# Designing a minibinder against a Corynebacterium flavodoxin

The target is a flavodoxin from Corynebacterium, possibly a single domain of the full protein.

Target sequence: MSEIVGDNVVELDGVEYRFEWPADKTLLQSMLDAGIPAPHSCQMGRCGACRVHVEGPQTRMRENHVLDDFDVEAGDRLACQTLRNEGDLTAAELDYPF

Its site spans acidic and basic side chains on the strands, cysteine-bearing loops, a short helix and the aromatic C-terminal tail. The binder is a helical protein of 88 residues.

Starting binder: SLARALRKSRIYREALMMRIMNKLRKMARSSPIERRAYDLSMNGSERDMERYLRDYERSRDPSLEEDIAMYFVFHRLRYLRKERRLRQ

Predicted complex (target, then binder):
Amino acid sequence: MSEIVGDNVVELDGVEYRFEWPADKTLLQSMLDAGIPAPHSCQMGRCGACRVHVEGPQTRMRENHVLDDFDVEAGDRLACQTLRNEGDLTAAELDYPF
Amino acid sequence: SLARALRKSRIYREALMMRIMNKLRKMARSSPIERRAYDLSMNGSERDMERYLRDYERSRDPSLEEDIAMYFVFHRLRYLRKERRLRQ
């Protein structure tokens, strides 16, 4: 049974959504599986349409062609490339600036 | 939280958009694709940006430069739409 964190929250266009984030799925796929209309396009870490601010768990990105070190240190992530570190059960709080 | 409230402020959005556009402006010096995206983002209408994004979605096998250019136009359009909604 995969490890799931279920109290993750995202605010998008003034609407707050909750979703489950299994450790084996990207942040974007987890939101899409919950029916959340999260912004995306290429899903390959190149275009950055999925840029989101993340607080809470430790994460890693598979590919990142658009965010510099300042962006990442500030908490910004490409949702299509972001995985939750296994064993970190902290719930994520997400914001889309635009 | 206070940090979350600050991230939703107009000042934060303006600062972030400025950083994003400055990055595109620098890339536009040596890339015709990014130069076109920069000119569109700064001088184009929202309708022009929407067309650009539709054309991107229909393209086959976009290059890295095209993916990066799309990033800038995508976020510029979202920024402009949000600022318009919030200036009520």

All structures and binding effects described here are predicted by computer, and none has been measured. Each round makes one or more substitutions in the running best, initially the starting binder.

## 1. R7Q/K8Q

The R7Q/K8Q variant looks, in prediction, like a worse binder than the running best. On the binder's first helix, R7 forms salt bridges with target E55 and D95 and a hydrogen bond with H53, while K8 pairs with target E11. Neither glutamine keeps a lasting contact. Removing positive charge beside an acidic surface is a plausible cause, though the two substitutions cannot be judged separately here.

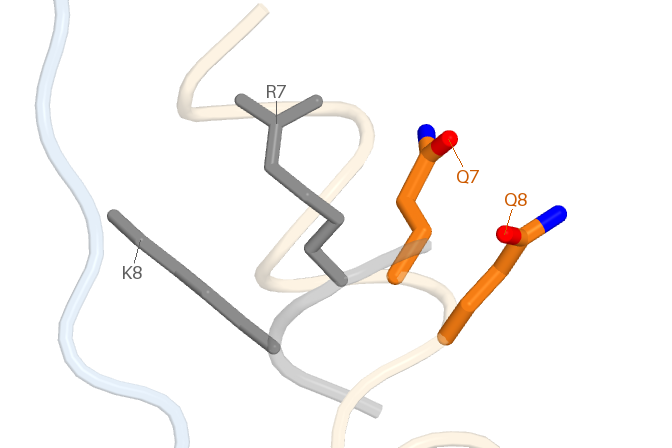
R7Q/K8Q with the old binder overlaid on the new pose, old side chains gray and new ones orange; target residues, blue in these close-ups, are too distant to appear. Dashes in these pictures mark polar contacts in a single prediction; only those that persist from model to model count as bonds in the text.

## 2. M70L

The complex with the binder bearing M70L is predicted to be about as tight as with the running best. Methionine and leucine at this position in binder helix 5 each rest against target C47, suggesting that either nonpolar side chain serves. The substitution is not kept.

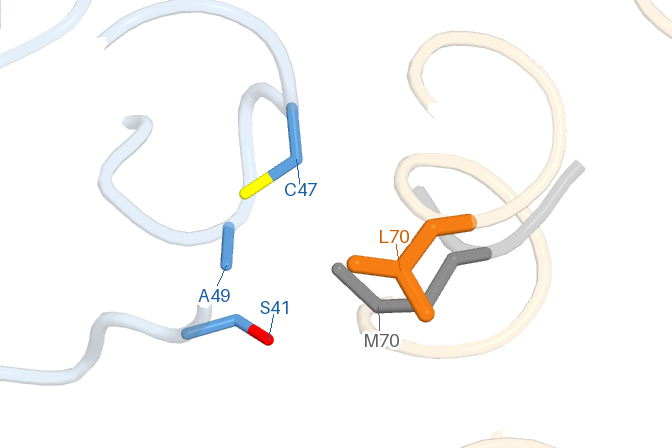
M70L with target S41, C47 and A49.

## 3. A3I/R78N

The A3I/R78N variant is expected to engage the target about as strongly as the running best. Binder A3 only grazes target E55, and isoleucine finds no stable partner. In helix 5, N78 still touches target F98 but gives up the arginine's hydrogen bond to that residue's backbone and its salt bridge to target D13. New contacts, including binder K8 with target D95, may compensate. Neither substitution is retained.

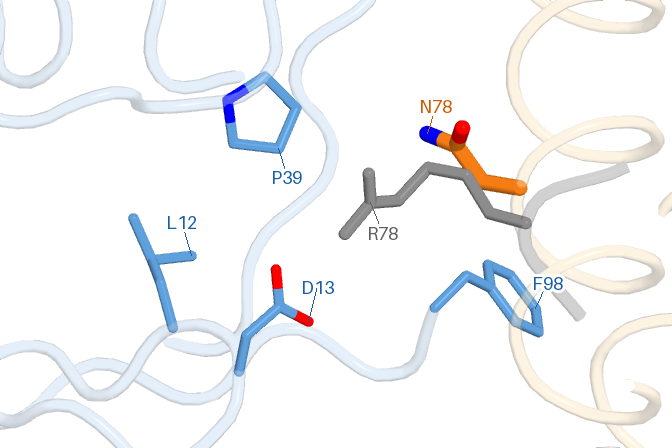
R78N with target L12, D13, P39 and F98.

## 4. I20L

After I20L, the modelled binder holds the target more tightly than the running best does. Both isomers, in binder helix 2, lie against target F98, so the direct contact does not explain the gain. Leucine favors helices more than β-branched isoleucine does and may let its neighbors settle differently: binder Y71 now leans on target R51, and binder R78 on target P39. I20L is carried forward.

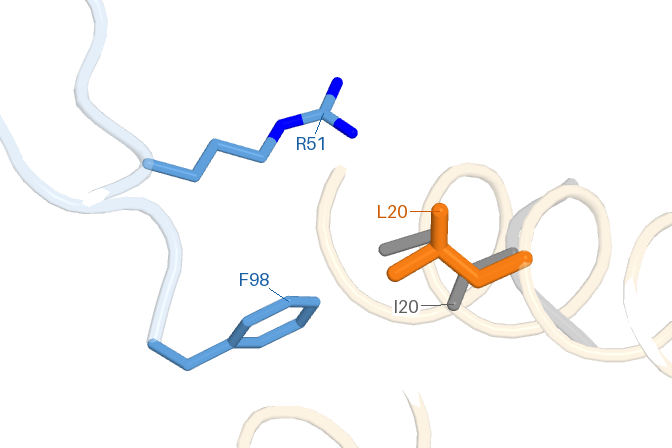
I20L with target R51 and F98.

## 5. H75E

Were the binder to take on H75E, the predicted result would be a loss of binding. H75, in helix 5, hydrogen-bonds to the backbone of target G48 and touches A49 and F98. Glutamate keeps only the F98 contact. A carboxylate cannot donate a hydrogen bond to a backbone carbonyl and is costly to bury, which may account for the decline.

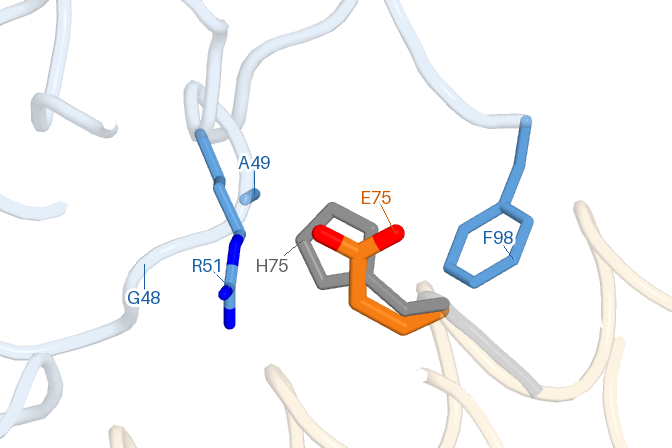
H75E with target G48, A49, R51 and F98.

## 6. R7Q/L16M

In the R7Q/L16M variant, predicted recognition of the target is poorer. Methionine in binder helix 2 covers target P97 and F98 just as leucine does. Binder Q7 stays against target H53 but lacks the arginine's hydrogen bond to it and the salt bridges to E55 and D95. The contacts implicate position 7, although this pairing does not isolate it.

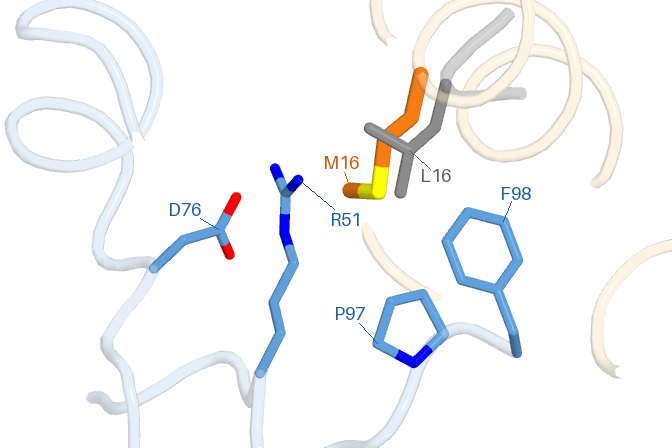
L16M with target R51, D76, P97 and F98.

## 7. R7E

The modelled R7E variant looks like a much worse binder than the running best. The arginine's links to target H53, E55 and D95 all disappear, and binder R4 loses its salt bridge to target E16. Reversing the charge probably replaces attraction with repulsion at this acidic patch.

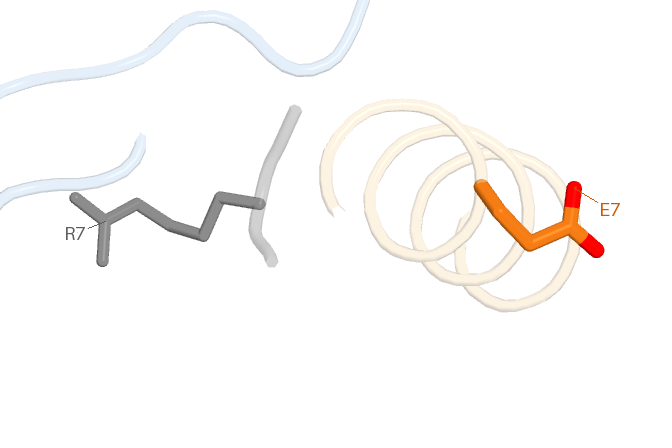
R7E with the old binder overlaid on the new pose and no target residue near enough to draw.

## 8. K23R/P62E

With K23R/P62E, the complex is predicted to be looser than with the running best. K23, in binder helix 2, pairs with target D68 and D71. Arginine keeps D71 and hydrogen-bonds to the backbone of target V66, but loses D68 and approaches the like-charged target R51. In a binder loop, P62 makes a backbone hydrogen bond to target R46, which glutamate merely brushes. Charge repulsion or the loss of proline's rigidity could each contribute.

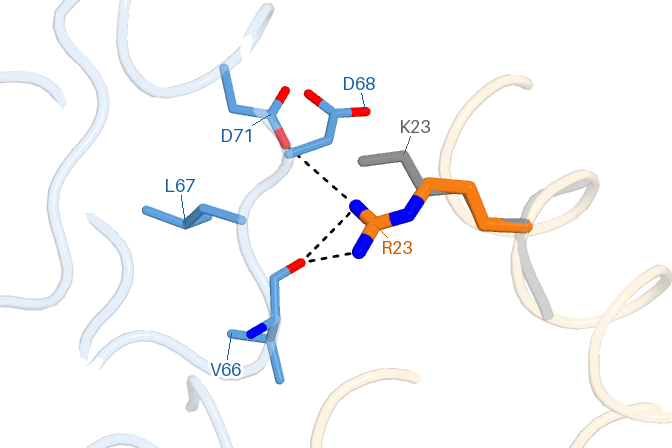
K23R with target V66, L67, D68 and D71.

## 9. R4N

The R4N variant is computed to engage the target less strongly than the running best. In binder helix 1, a salt bridge to target E16 gives way to a hydrogen bond with target E93. A short, neutral amide is probably a poor replacement for a long cation among so many carboxylates.

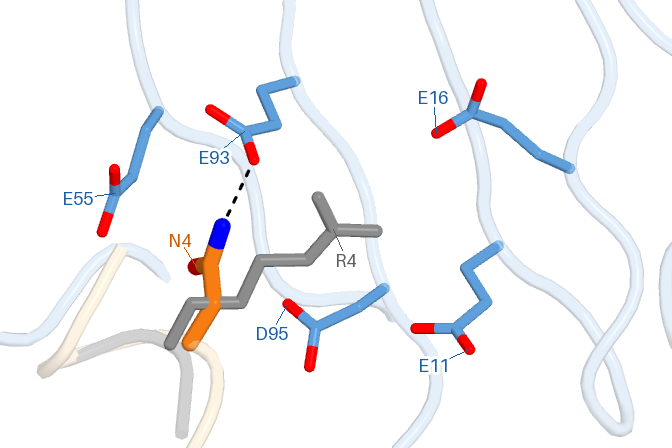
R4N with target E11, E16, E55, E93 and D95.

## 10. R7W/R19I

After R7W/R19I, the binder is expected to hold the target far more loosely than the running best does. Tryptophan retains none of the hold R7 has on target H53, E55 and D95. Binder R19, in helix 2, pairs with target D68 and D71 and lies along target F70, despite the nearby positive charge of target R51; isoleucine makes no lasting contact. Both substitutions put hydrophobic groups where charges were paired, and their shares of the loss are unknown.

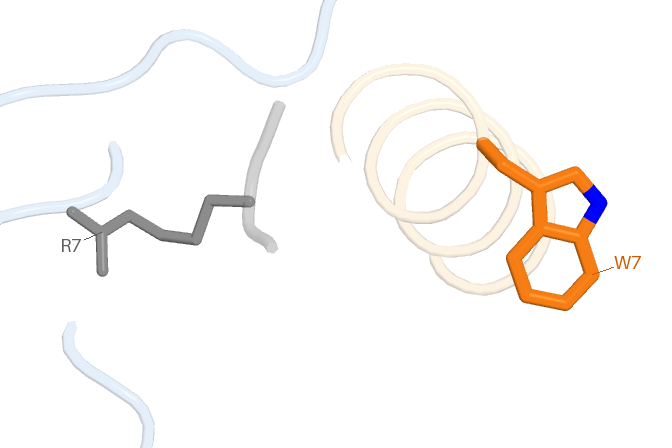
R7W with the old binder overlaid on the new pose and no target residue within drawing range.

## 11. R85K

Adopting R85K would leave predicted binding essentially unchanged. Near the binder's C-terminus, R85 has only a glancing contact with target D13 in the running best, and lysine has no regular partner. The charge is conserved and the position appears peripheral. Arginine stays.

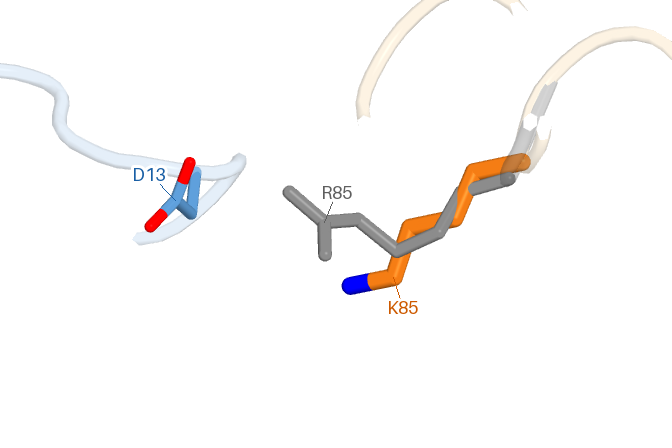
R85K with target D13.

## 12. F74L

In the F74L variant, modelled recognition of the target is weaker. The phenylalanine in binder helix 5 spans target P39 and A49, whereas leucine reaches only A49. Binder L20 and K82 also lose touch with target F98, and binder H75 loses its hydrogen bond to target G48. The broad ring may both fill this surface and help position its neighbors.

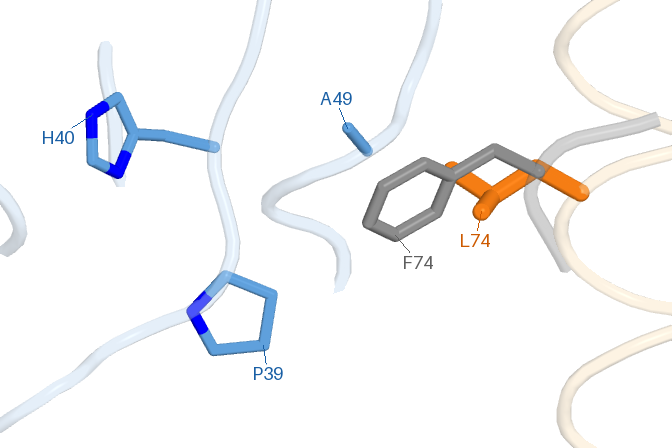
F74L with target P39, H40 and A49.

## 13. R7Y

By prediction, R7Y makes a far worse binder than the running best. Tyrosine finds plenty to touch, lying against target H53, D95, Y96 and P97 and hydrogen-bonding to D76. It cannot, however, reproduce the arginine's salt bridges to target E55 and D95. Every replacement tried here removes the positive charge and accompanies a predicted loss, suggesting that charge matters more than contact area.

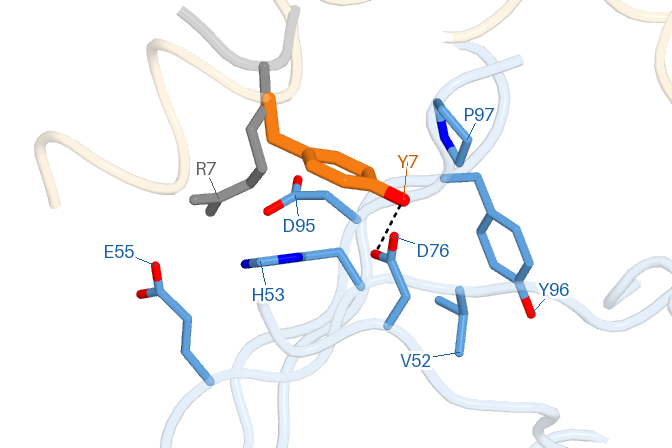
R7Y with target V52, H53, E55, D76, D95, Y96 and P97.

## 14. K8F/Y71R

The complex bearing K8F/Y71R is expected to be much looser than with the running best. Binder position 8 trades its salt bridge with target E11 for ring contacts with D95 and P97. In helix 5, R71 still touches target G48 and V66 but loses the tyrosine's packing and hydrogen bond with target R51. Placing one arginine near another may be unfavorable, but the effect cannot be separated from that of K8F.

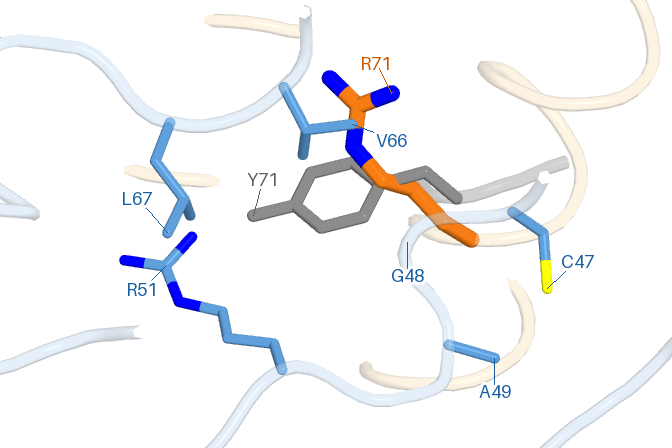
Y71R with target C47, G48, A49, R51, V66 and L67.

## 15. H75A

The H75A variant is predicted to engage the target more weakly than the running best. Alanine still touches target F98 but loses the histidine's contact with A49 and its hydrogen bond to the G48 backbone. Since alanine is uncharged, this suggests that the missing hydrogen bond, and not just the negative charge, matters in H75E too.

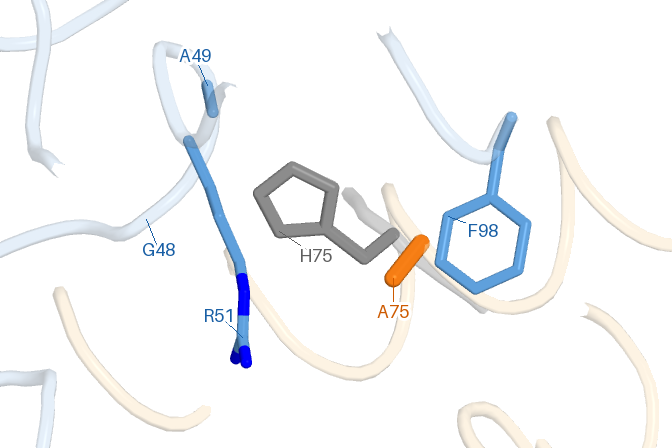
H75A with target G48, A49, R51 and F98.

## 16. H75Q

After H75Q, the binder's predicted hold on the target is tighter than that of the running best. Glutamine gives up the histidine's contacts and hydrogen-bonds to the backbone of target A49 instead of G48. Binder I68 settles against target H65 and V66, and binder M70 against target A49, although binder L20 leaves target F98. Unlike glutamate or alanine, glutamine has a side-chain donor, and its flexibility may suit this loop better than a ring does. H75Q joins I20L in the running best.

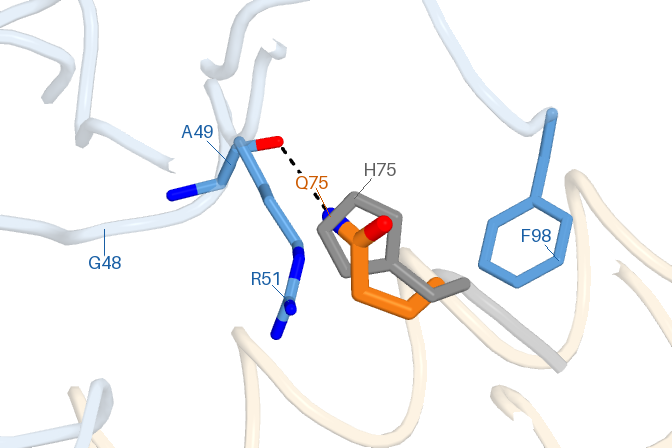
H75Q with target G48, A49, R51 and F98.

## 17. L16M

Taking on L16M alone would bring no appreciable change in predicted binding. Methionine preserves the leucine's contacts with target P97 and F98 and also reaches target R51, to no evident benefit. This supports R7Q as the cause of the decline in round 6, although the background now includes H75Q. Leucine is retained.

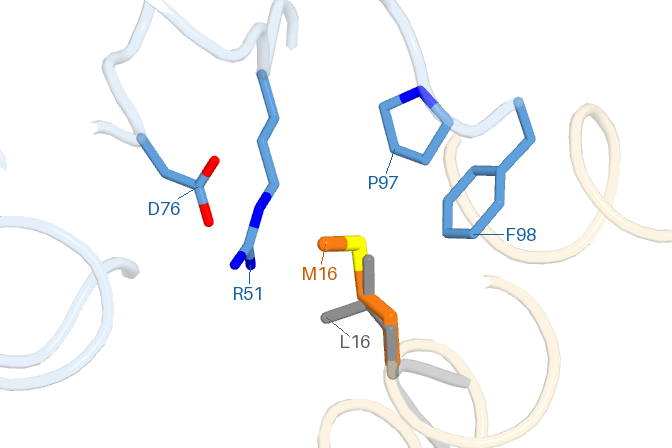
L16M with target R51, D76, P97 and F98.

## 18. K8Q/E57D

In the K8Q/E57D variant, predicted recognition of the target is better. Binder position 8 exchanges its salt bridge with target E11 for a hydrogen bond to the backbone of target Y96. In binder helix 4, E57 only rests against target C42, while the shorter aspartate also touches S41 and hydrogen-bonds to the C42 backbone. Either new bond could contribute, and both substitutions are kept. K8Q is thus compatible with a predicted gain, again pointing to R7Q as the likely liability in round 1.

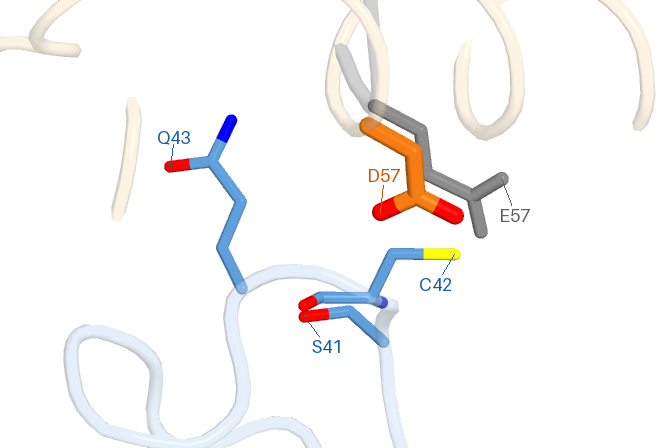
E57D with target S41, C42 and Q43.

## The final design

The best design overall carries K8Q/I20L/E57D/H75Q. It is predicted to bind far better than the starting binder, and its interface is modelled with confidence.

Final binder: SLARALRQSRIYREALMMRLMNKLRKMARSSPIERRAYDLSMNGSERDMERYLRDYDRSRDPSLEEDIAMYFVFQRLRYLRKERRLRQ

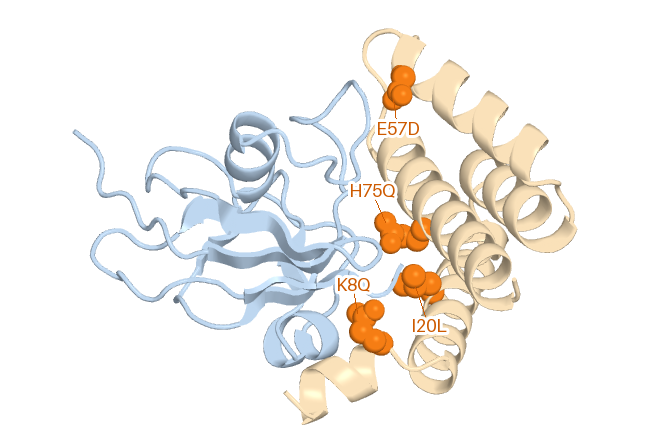
The final complex, with the target pale blue, the binder pale orange and side chains that differ from the start as orange spheres.

## What this target wants from a binder

The predictions favor positive charge facing the target's acidic strands. The clearest case is binder R7, against target H53, E55 and D95, supported by binder R4. Binder R19 and K23 pair with target D68 and D71, though neither was changed alone.

Along binder helix 5, the models favor a broad ring at position 74, over target P39 and A49, and a neutral hydrogen-bond donor at 75, with glutamine ahead of histidine. Binder Y71 beside target R51 also appears worth preserving, on less direct evidence. Leucine is preferred to isoleucine at binder position 20, while leucine and methionine serve equally at 16 and 70. Binder Q8 and D57, which reach the target backbone, are favored as a pair.

The predictions argue against neutral, aromatic or acidic replacements for binder R7, asparagine at position 4, a smaller leucine at 74, and glutamate or alanine at 75. Above all, they discourage trading the charge pairing at binder position 7 for extra surface contact.